# Side-chain requirements of a minibinder against a Bacteroidales lysozyme

This site on a Bacteroidales lysozyme mixes aromatic and aliphatic side chains with lysines and glutamate. A binder must cover the nonpolar surface while leaving nearby charged and polar groups either paired or exposed to water. All structures and binding effects described here are computed, and none is measured.

Target sequence: MRTTTGTKNKIKQFEGLRLEAYVCAAGVCTIGYGHTTSVKPGDVITEAQADAFFESDIRAVENQVNALPLHLGQYQFDAVVSFCFNVGIGKFKKSTLYKKIRADAYDSSIPAEFKKWIYGGGKILPGLVIRREWEAKRYQGLTI

Starting minibinder, 63 residues: MTAEERFLGMSPSERDEFATDAGIWAAFRGDNDFAMRIARALWYGDVRDKRALYVEYRRLRRQ

In the starting complex, binder helix 2 lays T20, I24 and F28 around target F14 and forms salt bridges from D16 to target K137 and from E17 and D21 to target K10. Binder helix 3 covers target P126, V129 and I130. Each variant is built on and compared with the reference, the best design up to that point.

## 1. D16Q/G23Q

With D16Q/G23Q, the binder is predicted to bind less strongly. In the reference, binder D16 pairs with target K137, and binder G23 grazes target I130. The variant cannot be placed reliably. Either the lost charge or crowding at position 23 could be responsible, and both mutations are discarded.

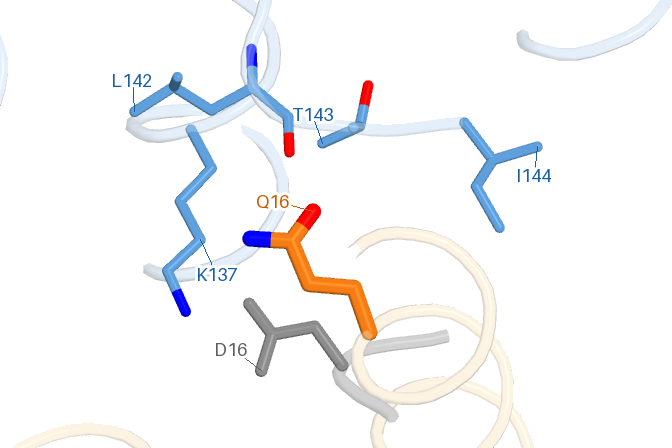
D16Q overlaid on the reference pose near target K137 and I144, with the old side chain gray, the new one orange and target residues blue. In every panel, a dashed line is a polar contact in that particular model; the discussion ignores those that don't recur across predictions.

## 2. A39M

A39M is a probable impairment to modeled binding. Binder A39, in helix 3, rests against target V129 and I130, whereas the methionine variant has no dependable pose. The longer side chain may not fit the space that the methyl group occupies, and alanine stays.

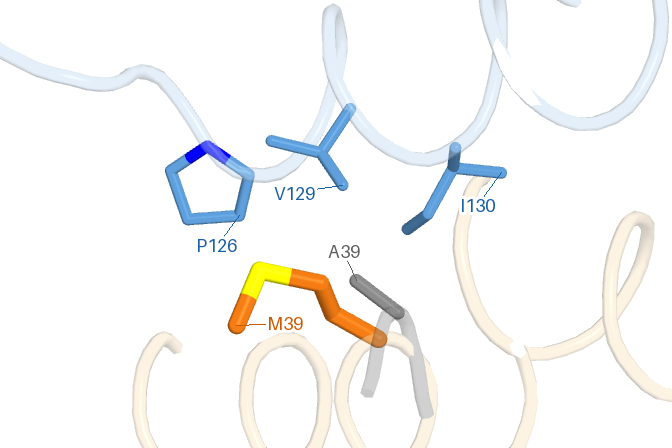
A39M beside target P126, V129 and I130.

## 3. N32F/L42N

For N32F/L42N, predicted affinity worsens. In helix 3 of the reference, N32 contacts target P126, and L42 lightly touches target I130, E133 and K137. The variant's placement is uncertain, and the effects of added bulk at 32 and added polarity at 42 cannot be separated. Neither is kept.

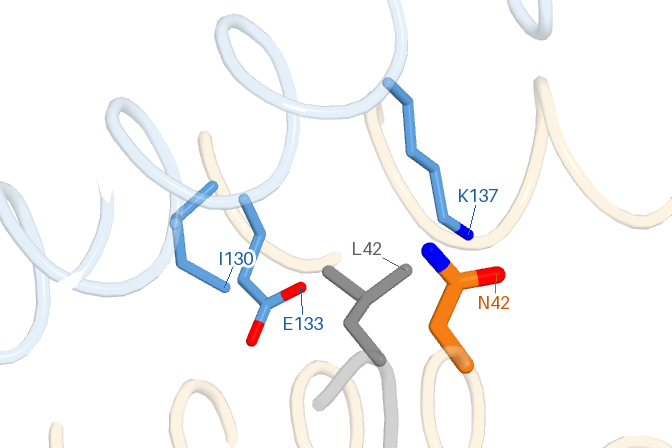
L42N beside target I130, E133 and K137.

## 4. N32D

The modeled complex suggests that N32D leaves binding about the same. Aspartate lies against target P126 as asparagine does, so this contact appears to tolerate a charge when size and shape are preserved. The reference keeps N32.

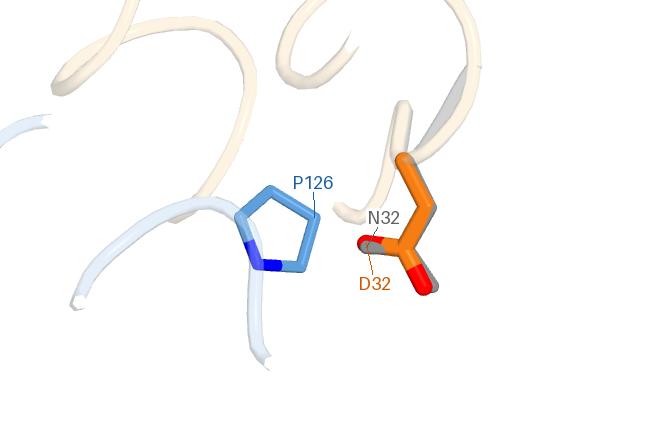
N32D beside target P126.

## 5. A35G

If the binder carries A35G, it is expected to bind about as strongly. Removing this helix 3 methyl group reduces packing on target P126 to a glancing contact with P126 and I130, while binder M36 gains contact with target I124. These changes may offset each other, and A35 is retained.

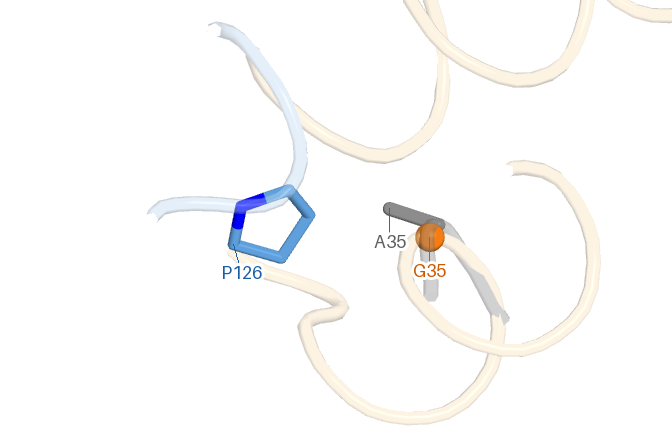
A35G beside target P126.

## 6. A3D/F28Q

A3D/F28Q is a probable large improvement in computed binding. Binder position 3, in helix 1, has no persistent target contact with either residue. In helix 2, F28 lies against target F14 and G16, whereas Q28 hydrogen-bonds to the backbone of target Q13.

An amide may suit exposed backbone better than a phenyl ring, which can displace water without replacing its hydrogen bonds, although this pair alone cannot assign the credit. The variant becomes the reference.

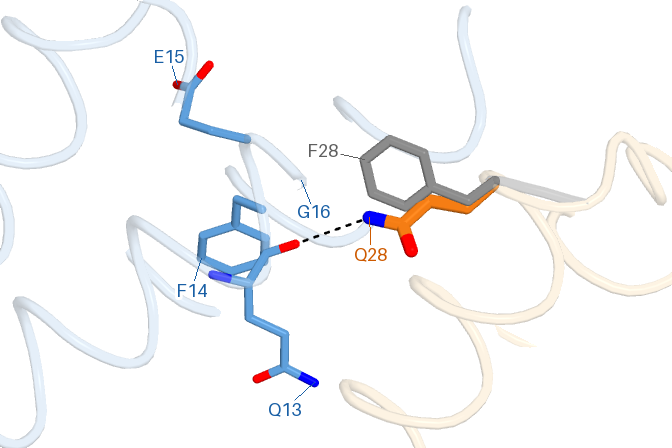
F28Q beside target Q13, F14, E15 and G16.

## 7. Q28L

With Q28L, predicted affinity declines. Leucine trades the hydrogen bond to the target Q13 backbone for packing on target G16. Elsewhere, binder A39 gains contact with target I130, binder E14 loses target I144, and binder K50 no longer sits near the like charge of target K137. The net loss suggests that polarity matters at position 28, and glutamine stays.

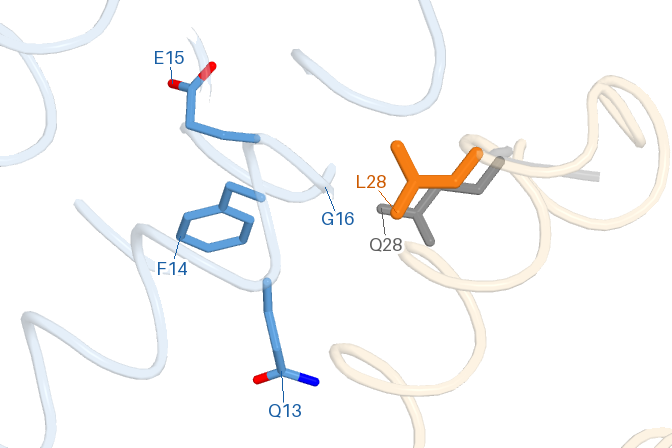
Q28L beside target Q13, F14, E15 and G16.

## 8. T20Q/Q28H

The modeled complex indicates that T20Q/Q28H loosens binding. Binder T20 sits against target F14 and W134, while Q20 instead hydrogen-bonds to target K10 and touches I130. Binder H28 keeps the bond to the target Q13 backbone and adds contact with G16.

Binder I24 and A39 also gain target I130, but binder S13 and E14 lose target I144, and binder E17 loses its salt bridge to target K10. Q20 may compete for that lysine, though neither mutation is isolated. The reference is unchanged.

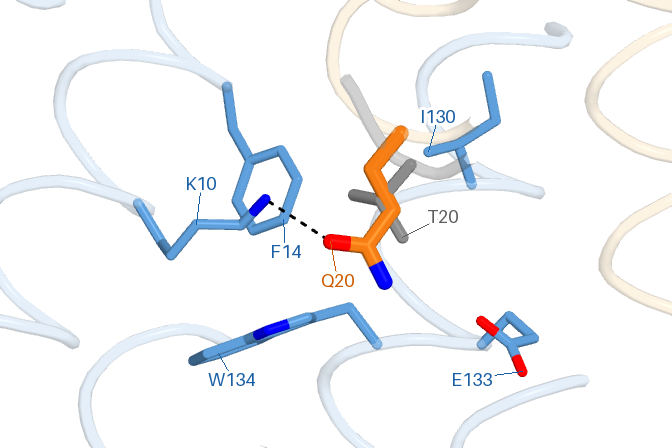
T20Q among target K10, F14, I130, E133 and W134.

## 9. N32W/M36I

Given N32W/M36I, the binder is predicted to bind far less strongly. Both original helix 3 residues contact target P126, and the variant yields no trustworthy pose. A bulky indole or a β-branched isoleucine could each disturb the fit around the proline. Both are dropped.

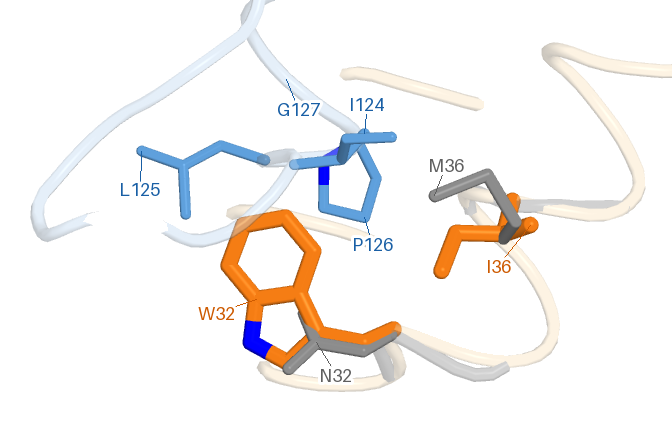
N32W/M36I overlaid on the reference pose near target I124, L125, P126 and G127.

## 10. Q28E

Q28E is a probable large impairment to modeled binding. Binder Q28 can donate a hydrogen bond to the backbone carbonyl of target Q13, which glutamate, similar in shape but charged, cannot. Repulsion from target E15 might add to the cost, but without a reliable pose both explanations are inferences. Q28 remains.

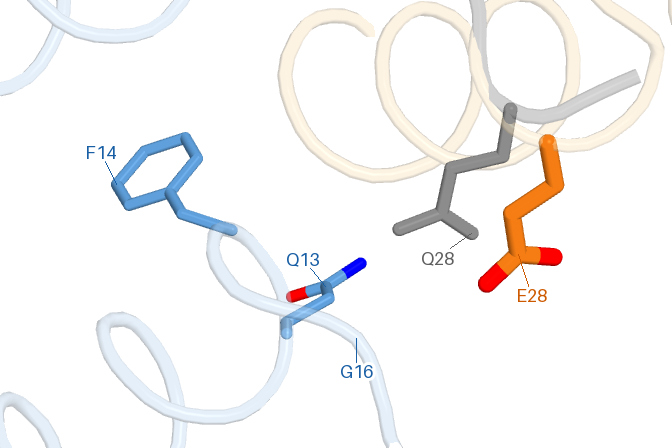
Q28E overlaid on the reference pose near target Q13, F14 and G16.

## 11. S13A

For S13A, predicted affinity improves. Binder position 13, in helix 2, contacts target I144 both before and after, so the contacts alone do not explain the gain. Alanine favors helices more than serine does and may be a better neighbor for an aliphatic side chain. The mutation joins the reference.

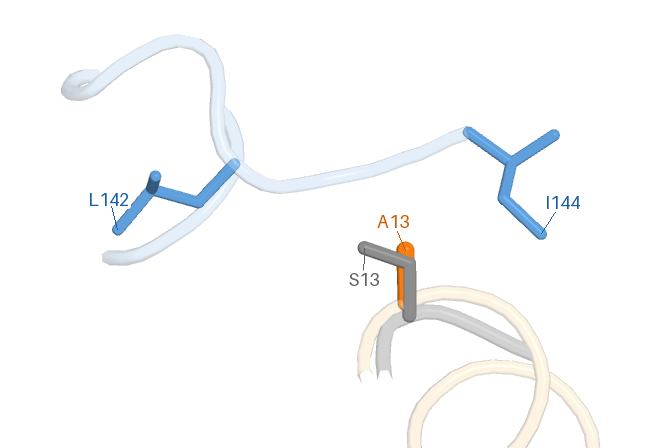
S13A beside target L142 and I144.

## 12. Q28F

The modeled complex suggests that Q28F greatly loosens binding. The restored phenylalanine touches target F14, E15 and G16 but gives up the hydrogen bond to the Q13 backbone. Because binder D3 is still present, this comparison isolates position 28 and supports glutamine as the main source of the gain in variant 6. The reversal is rejected.

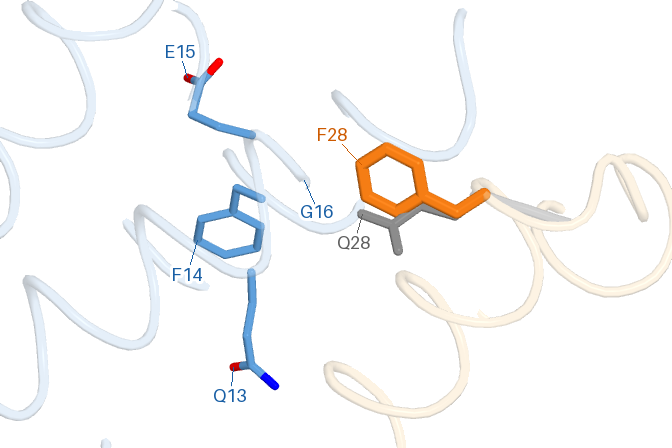
Q28F beside target Q13, F14, E15 and G16.

## 13. Q28E

If Q28E is made in the reference that now carries A13, the binder is again expected to bind far less strongly. The reference hydrogen-bonds to the target Q13 backbone, while the variant has no settled placement. S13A evidently does not make a carboxylate tolerable here, and Q28 is kept.

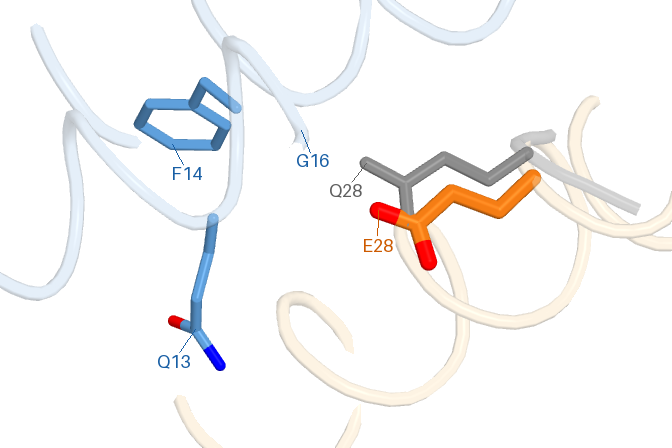
Q28E beside target Q13, F14 and G16.

## 14. A39L

A39L is a probable large impairment to computed binding. Leucine keeps alanine's contacts with target V129 and I130 and also reaches P126. Binder W43 gains a hydrogen bond to target E133 but loses contact with target K115. Together with A39M, this suggests that bulk at position 39 disturbs the seating of helix 3, even when it adds contacts. Alanine stays.

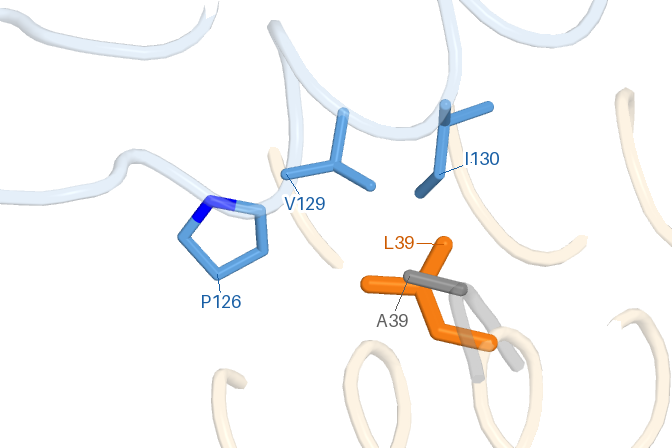
A39L beside target P126, V129 and I130.

## 15. A27I

With A27I, predicted affinity improves greatly. Binder A27, in helix 2, only brushes target G127, whereas isoleucine packs against it. Glycine has no side chain and plausibly leaves a hollow for the larger residue to fill. In helix 3, binder I38, A39 and L42 gain contacts with target I130, P126 and E133, respectively.

Binder A13 loses target I144, and binder D21 and Q28 lose their hydrogen bonds to target Q13. The added packing appears to outweigh these losses, and the variant becomes the reference.

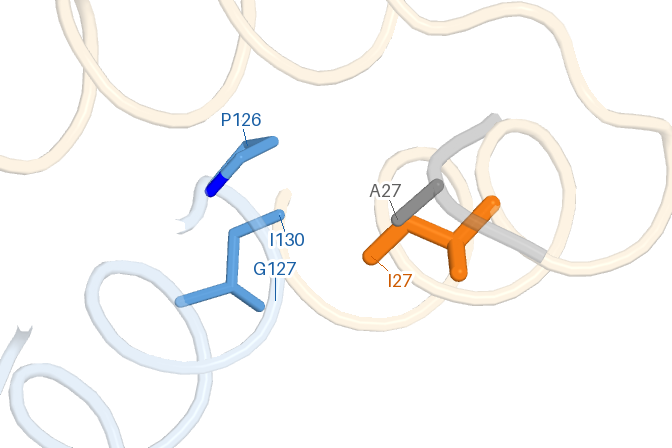
A27I beside target P126, G127 and I130.

## 16. E17N

The modeled complex indicates that E17N loosens binding. Binder E17 forms a salt bridge with target K10 and touches target I144. Asparagine keeps both partners but offers the lysine only a neutral hydrogen bond, and binder E14 loses its contact with target I144. Charge pairing probably contributes here, and E17 is retained.

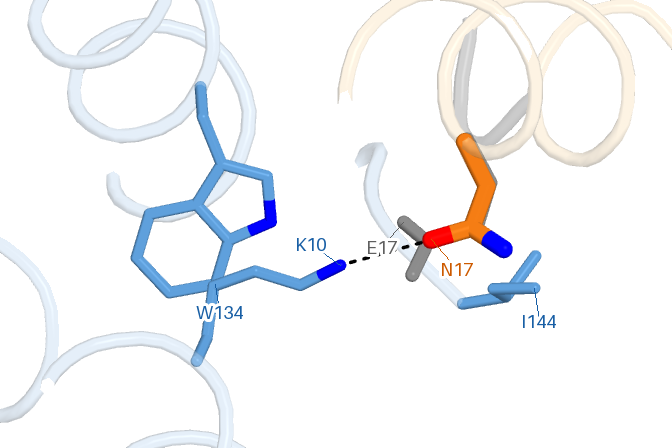
E17N beside target K10, W134 and I144.

## 17. D49A

If the binder carries D49A, it is predicted to bind more strongly. Neither residue at this helix 4 position makes a lasting target contact, so the contacts do not explain the result. An indirect effect on the binder's fold or overall charge is possible. The mutation is carried forward.

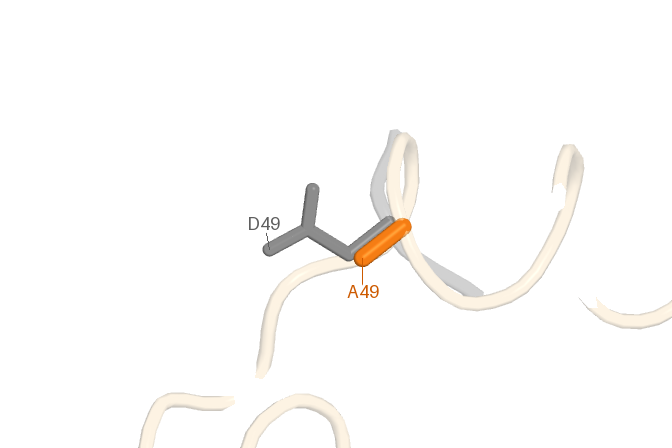
D49A, with no target residue close enough to be drawn.

## 18. E17L/G23M

E17L/G23M is a probable large impairment to modeled binding. Leucine cannot reproduce the salt bridge from binder E17 to target K10, and methionine adds bulk where binder G23 skims target I130. No reliable pose emerges. Either change could be costly, in line with variants 16 and 1, and neither is adopted.

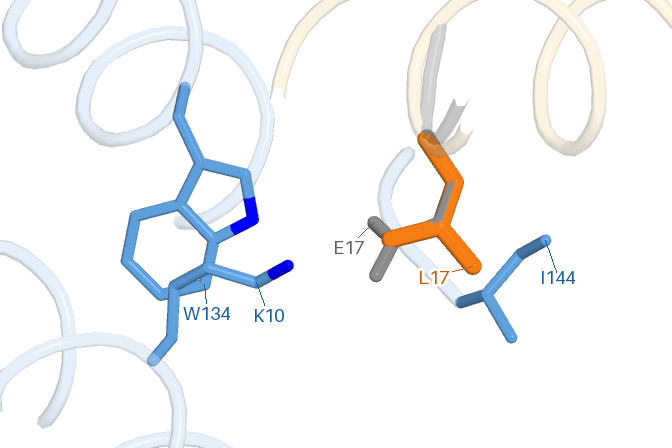
E17L overlaid on the reference pose near target K10, W134 and I144.

## The final design and the preferences of the site

The best design is variant 17, which carries A3D/S13A/A27I/F28Q/D49A. Its interface is modeled with confidence, and it is predicted to bind far more strongly than the start.

Final sequence: MTDEERFLGMSPAERDEFATDAGIWAIQRGDNDFAMRIARALWYGDVRAKRALYVEYRRLRRQ

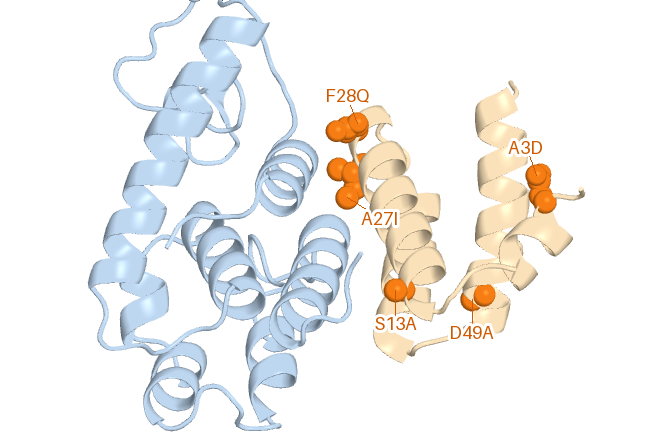
The whole final complex, with the target pale blue, the binder pale orange and side chains that differ from the start as orange spheres.

The predictions favor a binder whose helix 2 combines charge pairing with close packing. Acidic residues at 16, 17 and 21 meet target K137 and K10, although only position 17 is tested alone. Binder T20 and I24 cover target F14, isoleucine at 27 fits against target G127, and alanine is preferred to serine at binder position 13. At 28, neutral, polar glutamine outperforms leucine, phenylalanine and glutamate, though those comparisons precede A27I and its hydrogen bond is absent from the final model.

On binder helix 3, the favored surface is nonpolar: A35, M36, I38, A39, L42 and W43 cover the region around target P126, V129 and I130, with a small residue at 39. Away from the interface, alanine is preferred to aspartate at 49.

The predictions argue against enlarging position 39, replacing the acid at 17, or making 28 hydrophobic or acidic. Larger residues at 20, 23 and 32 also warrant caution, although that evidence comes only from paired mutations.